Client: The target is a bacterial sulfate-transporting ATPase.

Target sequence: MNSKVKVSNLQKKYNNNTVLKGISFDVDDGTIFALLGTNGAGKTTTLECMEGILKHSSDQIYINGKIGVQLQSSSLPEGIKAIEALKLFAMWNSTIVDIGLIDRLGLTGILKKQYKEMSTGQKRRLHLALAMTGDPDVIFLDEPTAGLDVEGRVALHEEIKRLKNHGKTIIIASHDMAEVESLCDKLAILKDGEIAFLGTVDELKSNVKNIYTIRLNLSSQIILDECLTCCYKGKIQDYYIFESNEVGDGLLELLTIIKNQNIDVYDIKIEHSSLEECFIDIARGNK

Starting binder: MSTVEAIIKLLKYFGRQMRGDPGFIEKLAAMMALMLELAKDEEERRRLEEVFREAFEEVERDRR

Predicted structure:
Amino acid sequence: MNSKVKVSNLQKKYNNNTVLKGISFDVDDGTIFALLGTNGAGKTTTLECMEGILKHSSDQIYINGKIGVQLQSSSLPEGIKAIEALKLFAMWNSTIVDIGLIDRLGLTGILKKQYKEMSTGQKRRLHLALAMTGDPDVIFLDEPTAGLDVEGRVALHEEIKRLKNHGKTIIIASHDMAEVESLCDKLAILKDGEIAFLGTVDELKSNVKNIYTIRLNLSSQIILDECLTCCYKGKIQDYYIFESNEVGDGLLELLTIIKNQNIDVYDIKIEHSSLEECFIDIARGNK
Amino acid sequence: MSTVEAIIKLLKYFGRQMRGDPGFIEKLAAMMALMLELAKDEEERRRLEEVFREAFEEVERDRR
């Protein structure tokens, strides 16, 4: 096996509720891999199985190397100081506190703060520093930029790229397609405990079609008796929603129908489909 | 999640990383000292003492 991480038919059940329904994927050495999906898709459960926190069959997960884990915020006592947590993790990894990492992640000014006194963003940055302690081969990050300001988010991404450039393998759970597009090499999109997409970011980009969404706010209900070049998608709030792969012809057809029915147009919004919309369609399955 | 459940997760995480480490007893003792100092009340302190007692007993069993 040349994979750094291999997950084979991973299943996980809680009582009568199956959370993971048999997911499989590989993570190559020295890459950044994303688990992408909405909340409840199974991302955290997948990571915790791989990290050894949750039970699984011993043949379902293979990891070649030492792991580093960004633990959930509830995994530290409320009264622990940032420096105490950093020293604890350094001691357990037989190393010293990495002052450079602390500075790059903006933790220098909060070393004596207790965990309960930290902002969500400060807690996130602390947990990232803890995950990177001990020079792990494989690093698991769960929603690593949540709660970070712009400066902190940039600093995190720079550190993740630094780790990849030094040969580390990084696995990120995210719901943010823009982050995945800018940072990751490959991804899996989870939907309802199953893999809905598995491939490179470039392969996912090839699925982005030249499709326009036409939103019309109209004075009265439009009647659509004939086949259209546009696909009617429903009404959301006060807008009738159409999709077209040729916006000019599609809009002309719609406006002609509207004019013939003596309907006034109150507003028109036209949007081109995006990679984020492609992700949402896959992750939610047209729900 | 309670502090006790969080400490159990940390012990599982570190236990996976620390197989065969000759300094593991000293590291476990230092973790216990810090976590007991940070316990919010006597009930949490007693629960943590039980968790660490079991962890020390497991280490002693492995060293025989």

Consultant: All structures and outcomes here come from computation, not experiment.

Client: What would you anticipate from K27G in the binder?

Consultant: A decline in predicted binding. Neither version settles into a reliable pose, so contacts cannot explain it, though glycine may destabilize helix 2, where this position sits. The starting sequence remains the working design.

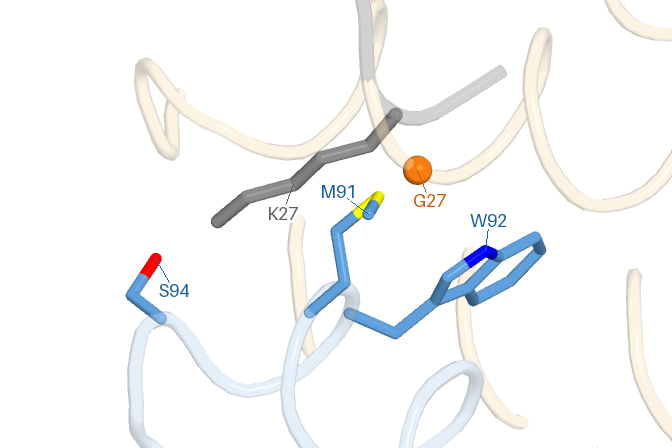
K27G near target M91, W92 and S94, with the old side chain gray, the new one orange and target residues blue. Dashes in these pictures mark polar contacts in a single prediction; some don't hold up in repeat predictions, and the text doesn't count them.

Client: True or false: F14Y/Q17F changes binding very little.

Consultant: True, as predicted. This mutant can be placed on the target, with two helix 1 residues making contact: Y14 against target F89 and W92, and F17 against target I67. It still ranks about level, so neither swap is kept.

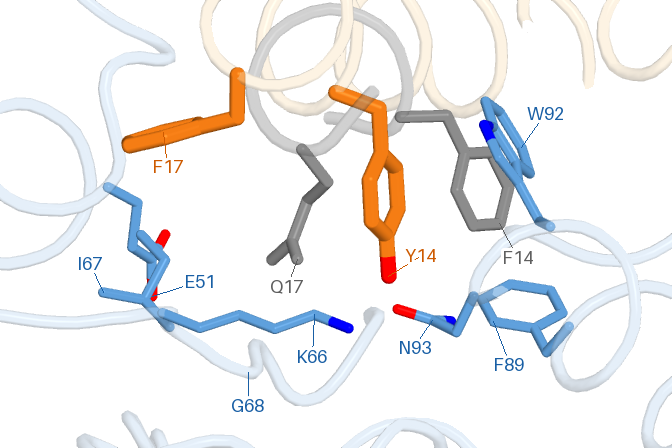
F14Y/Q17F with target residues including I67, F89 and W92.

Client: Does M31H make a better or a worse binder?

Consultant: A far better one, by prediction. The methionine version has no dependable pose, whereas H31, on helix 2, rests against target L88 and W92 and hydrogen-bonds to W92. Histidine plausibly suits this spot because its ring offers both a flat packing surface and polar nitrogens. M31H enters the working design.

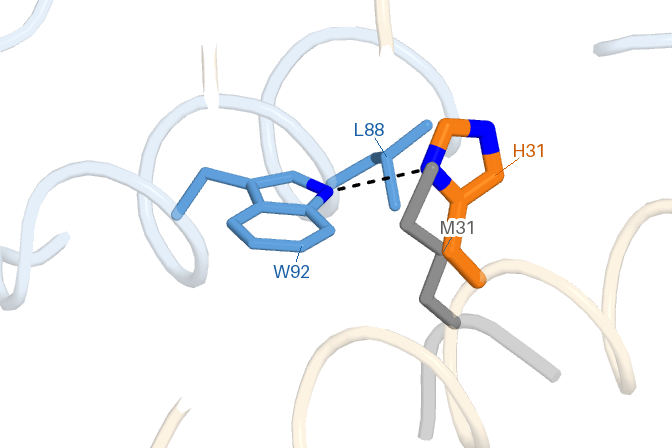
M31H beside target L88 and W92.

Client: Should I expect L28Q/L34Y to leave binding intact, or change it?

Consultant: Expect a large change for the worse. On helix 2, L28 grazes target W92 and L34 lies against target L88; after the swaps, no reliable pose remains. A polar glutamine or a bulky tyrosine could upset this hydrophobic packing, but their effects cannot be separated. Both leucines stay.

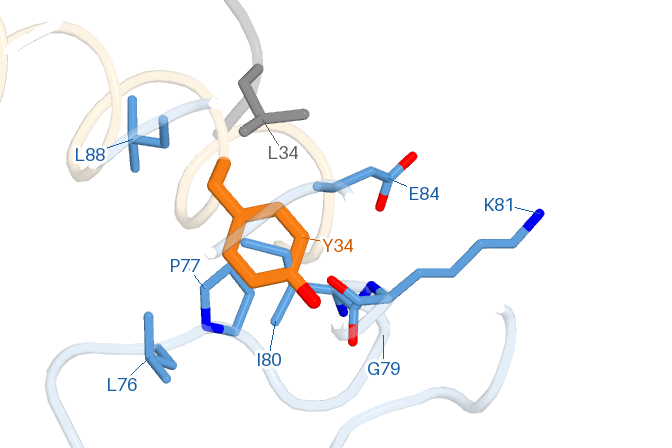
L34Y, overlaid on the earlier design's pose, near target I80, E84 and L88.

Client: What outcome would you anticipate for Y13F?

Consultant: A large predicted improvement. Y13, on helix 1, touches target I67 and V69 and hydrogen-bonds to the I67 backbone. Phenylalanine gives up that bond but adds contact with target G68, while binder R16 loses its bonds to the backbone of target G52 and I53. The ring may simply sit better on this strand without its hydroxyl. Y13F is carried forward.

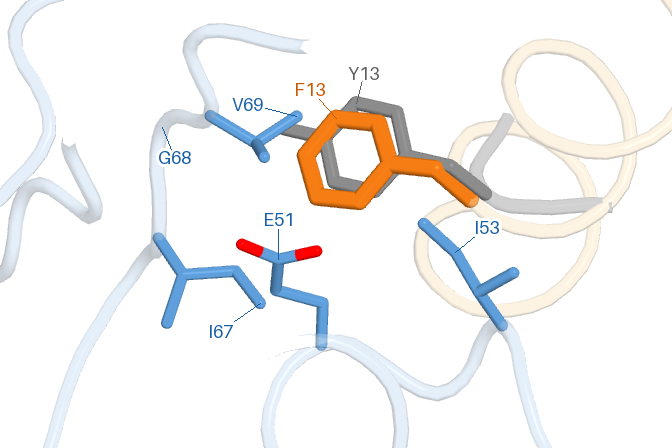
Y13F beside target I67, G68 and V69.

Client: True or false: H31M makes little difference to the working design.

Consultant: False; modelled binding deteriorates sharply. Methionine still meets target L88 and W92, but the histidine's hydrogen bond to W92 disappears. Binder K27 also loses its bond to the target M91 backbone, while its own backbone gains one to W92. Packing alone appears insufficient in this setting, and H31 stays.

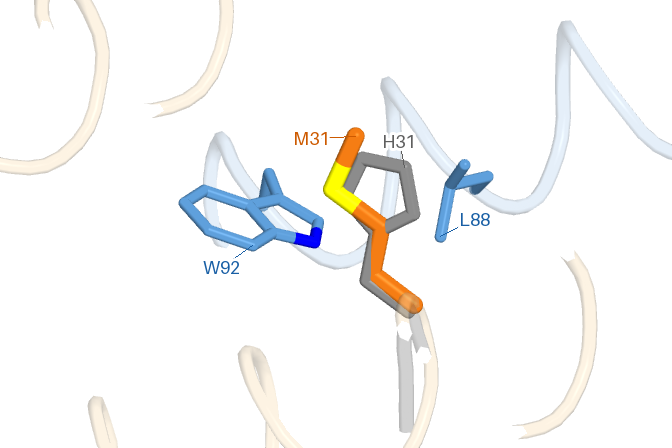
H31M beside target L88 and W92.

Client: Is the binder better or worse with A6Y/F13Y?

Consultant: Better, the predictions say. On helix 1, A6 touches target S74 and S75, and tyrosine extends that reach to L71 and L76 in the same loop, though binder L10 loses L71. Y13 regains its bond to the target I67 backbone and contacts E51, I53, I67 and V69.

This mutant differs from the earlier, lower-ranked M31H design only by A6Y, which points to Y6 as the useful swap, perhaps through broader coverage of the loop. Both swaps are kept.

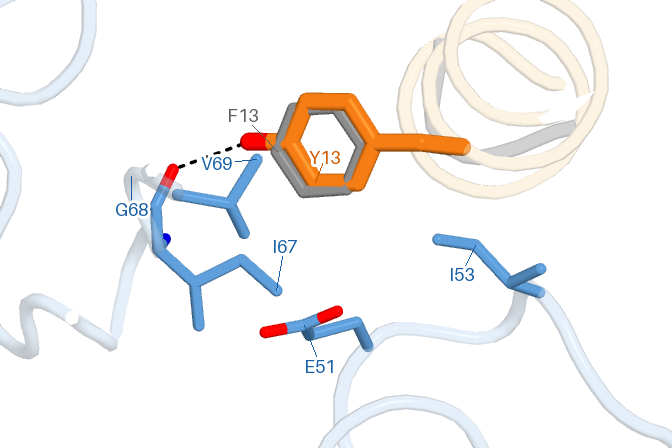
F13Y among target E51, I53, I67 and V69.

Client: Would T3N/H31M leave binding intact, or change it?

Consultant: Change it, much for the worse in the model. T3, early in helix 1, bonds to the target S75 backbone and touches P77; asparagine instead lies against target L76. M31 keeps the packing but lacks the bond to target W92, and binder K27 again loses its bond to target M91. New contacts from binder Y6 to target H127 and binder K9 to target L71 do not compensate. T3N's own effect is unclear, and neither swap is kept.

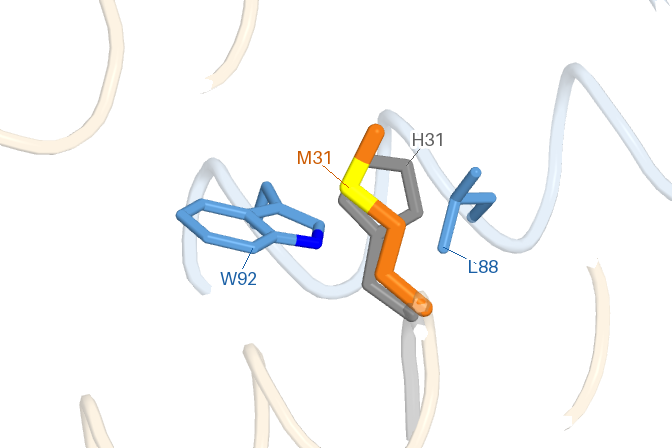
The H31M swap of T3N/H31M, with target L88 and W92.

Client: If you tried H31L, what would you expect?

Consultant: A steep decline in computed binding. Leucine covers target L88 and W92 as histidine does, but its side chain cannot hydrogen-bond. Binder K27 loses its bond to the target M91 backbone, and binder L28 loses contact with W92. Histidine may therefore help position its neighbors, and it stays.

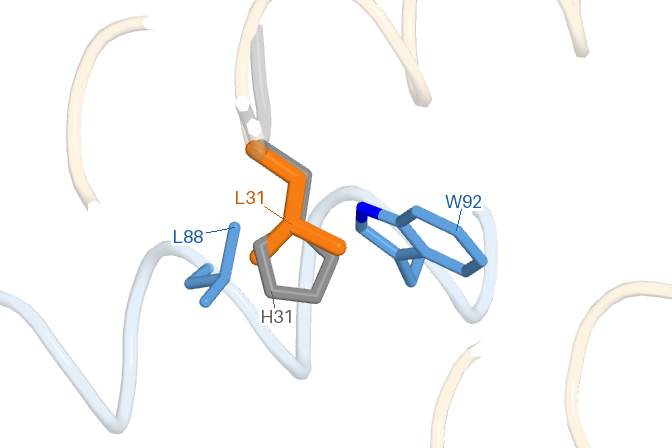
H31L beside target L88 and W92.

Client: True or false: L48Y changes binding very little.

Consultant: True, according to the predictions. L48, on helix 3, has no lasting target contact, and tyrosine only brushes target P77. Binder T3 gains a bond to target S75 and binder L34 a contact with target L88, without evident benefit. The position seems peripheral, and the working design is unchanged.

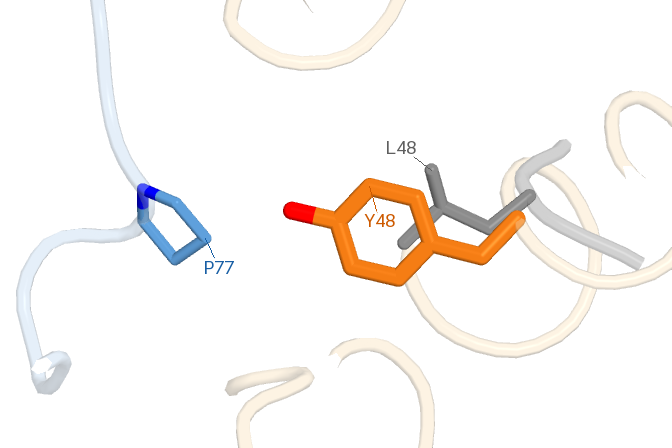
L48Y near target P77.

Client: Does T3L turn this into a better or a worse binder?

Consultant: Neither; predicted binding stays comparable. Leucine gives up threonine's bond to the target S75 backbone, keeps P77 and adds L76. Meanwhile binder Y6 loses target L76, and binder L34 gains target L88. Added packing may offset the missing bond. T3 is retained.

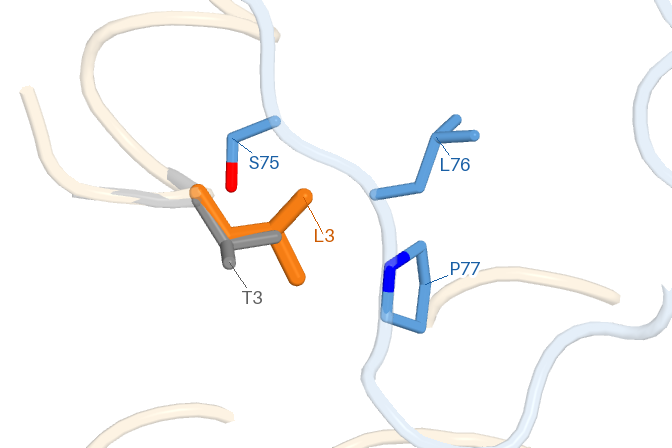
T3L beside target S75, L76 and P77.

Client: Should I expect L28A/L38Y to preserve binding, or alter it?

Consultant: Alter it, with a predicted decline. Both sit on helix 2. L28 rests against target W92, which alanine scarcely reaches. Y38 keeps leucine's contacts with target P77, G79 and I80 and adds packing and a hydrogen bond with E84. Elsewhere, binder M1 shifts from target S73 to Q72, while binder T3 gains a bond to target S75 and binder I7 a contact with target P77.

Thinner packing around W92 may outweigh these gains, but neither swap is tested alone. Both are dropped.

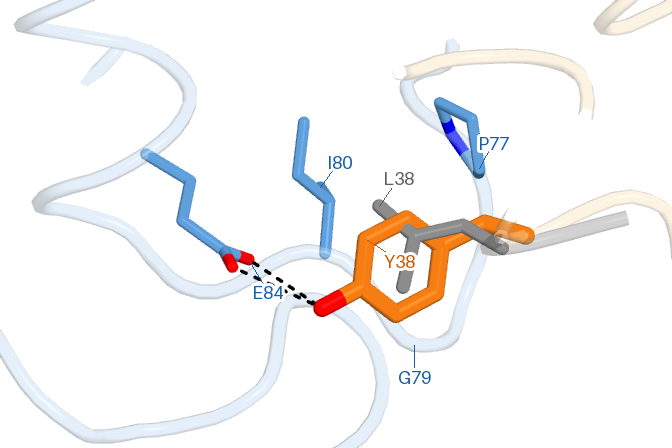
L38Y with target P77, G79, I80 and E84.

Client: What would you anticipate from M1S?

Consultant: Essentially no change in modelled binding. M1, in the binder's terminal loop, touches target S73 and bonds through its backbone to target S75. Serine makes no persistent contact, which suggests those interactions contribute little. M1 stays.

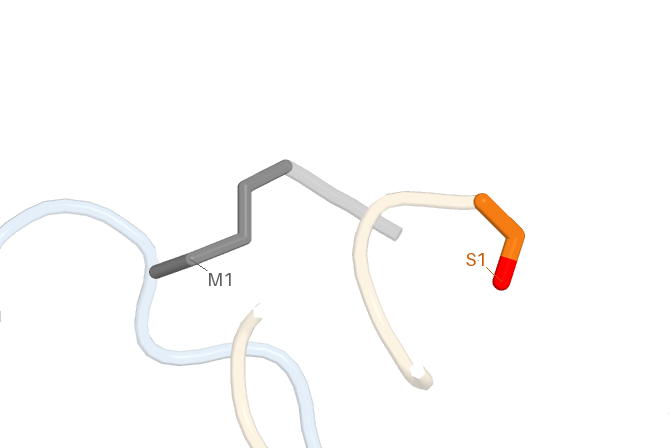
M1S, with the old binder overlaid on the new pose and no target residue close enough to draw.

Client: True or false: K27F has little effect on binding.

Consultant: False; predicted binding deteriorates greatly. K27 lies along target M91 and W92 and hydrogen-bonds to the M91 backbone and to target S94. With phenylalanine, the binder has no trustworthy pose. Lysine probably fits because it combines a flexible hydrocarbon stem with a bonding tip, which neither phenylalanine nor the earlier glycine supplies. K27 stays.

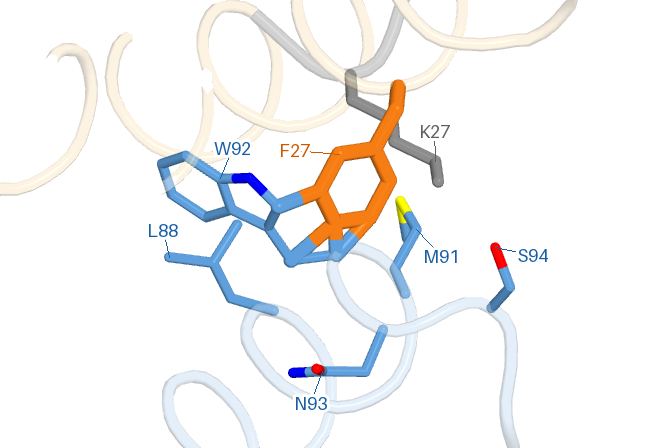
K27F near target M91, W92 and S94.

Client: Does G20D/H31M give a better or a worse binder?

Consultant: Neither; it is predicted to be comparable. Binder position 20, in a loop, makes no stable target contact as glycine or aspartate. M31 touches target L88 and W92 without histidine's hydrogen bond, and binder L28 loses W92.

The contacts do not clearly explain why H31M is tolerated here. Binder K27 does not lose its bond to target M91 this time, which may matter, and G20D may compensate indirectly. The bond from position 31 thus seems dispensable in at least one setting. Neither swap is adopted.

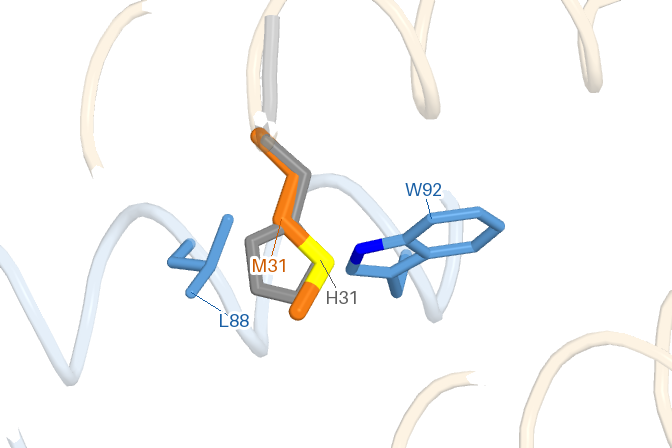
The H31M swap of G20D/H31M, with target L88 and W92.

Client: Which design ranks best overall?

Consultant: The one carrying A6Y/M31H relative to the start, with position 13 back at tyrosine. Its predicted binding is far better than the starting binder's, and its interface is modelled with confidence.

Its sequence: MSTVEYIIKLLKYFGRQMRGDPGFIEKLAAHMALMLELAKDEEERRRLEEVFREAFEEVERDRR

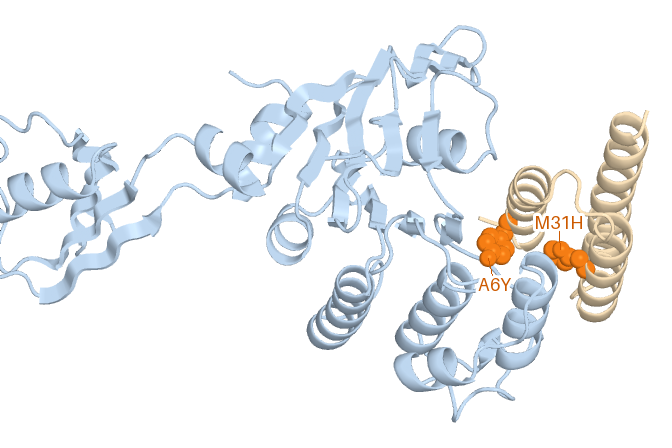
The whole final complex, with the target pale blue, the binder pale orange and the A6Y/M31H side chains as orange spheres.

Client: What does this target want from a binder?

Consultant: The predictions favor covering the target's hydrophobic helical patch of L88, F89, M91 and W92, with well-placed hydrogen bonds alongside. On the binder, that means histidine at 31 and lysine at 27, with F14, M18, F24 and L28 gathered around target W92.

On helix 1, they favor tyrosine over alanine at 6, against the target loop from L71 to L76, and an aromatic ring at 13, against target I67 and V69. Phenylalanine beats tyrosine at 13 alongside A6, but is untested alongside Y6. Binder K9 adds a salt bridge to target E48, and binder M35 and L38 cover target P77. Binder positions 1, 3 and 48 tolerate the single swaps tried.

The predictions disfavor glycine or phenylalanine at 27, methionine or leucine at 31 as a lone swap, and the pairs L28Q/L34Y and L28A/L38Y. They also caution against judging by hydrogen bonds alone, since a mutant can gain them and rank lower, or lose them and rank higher.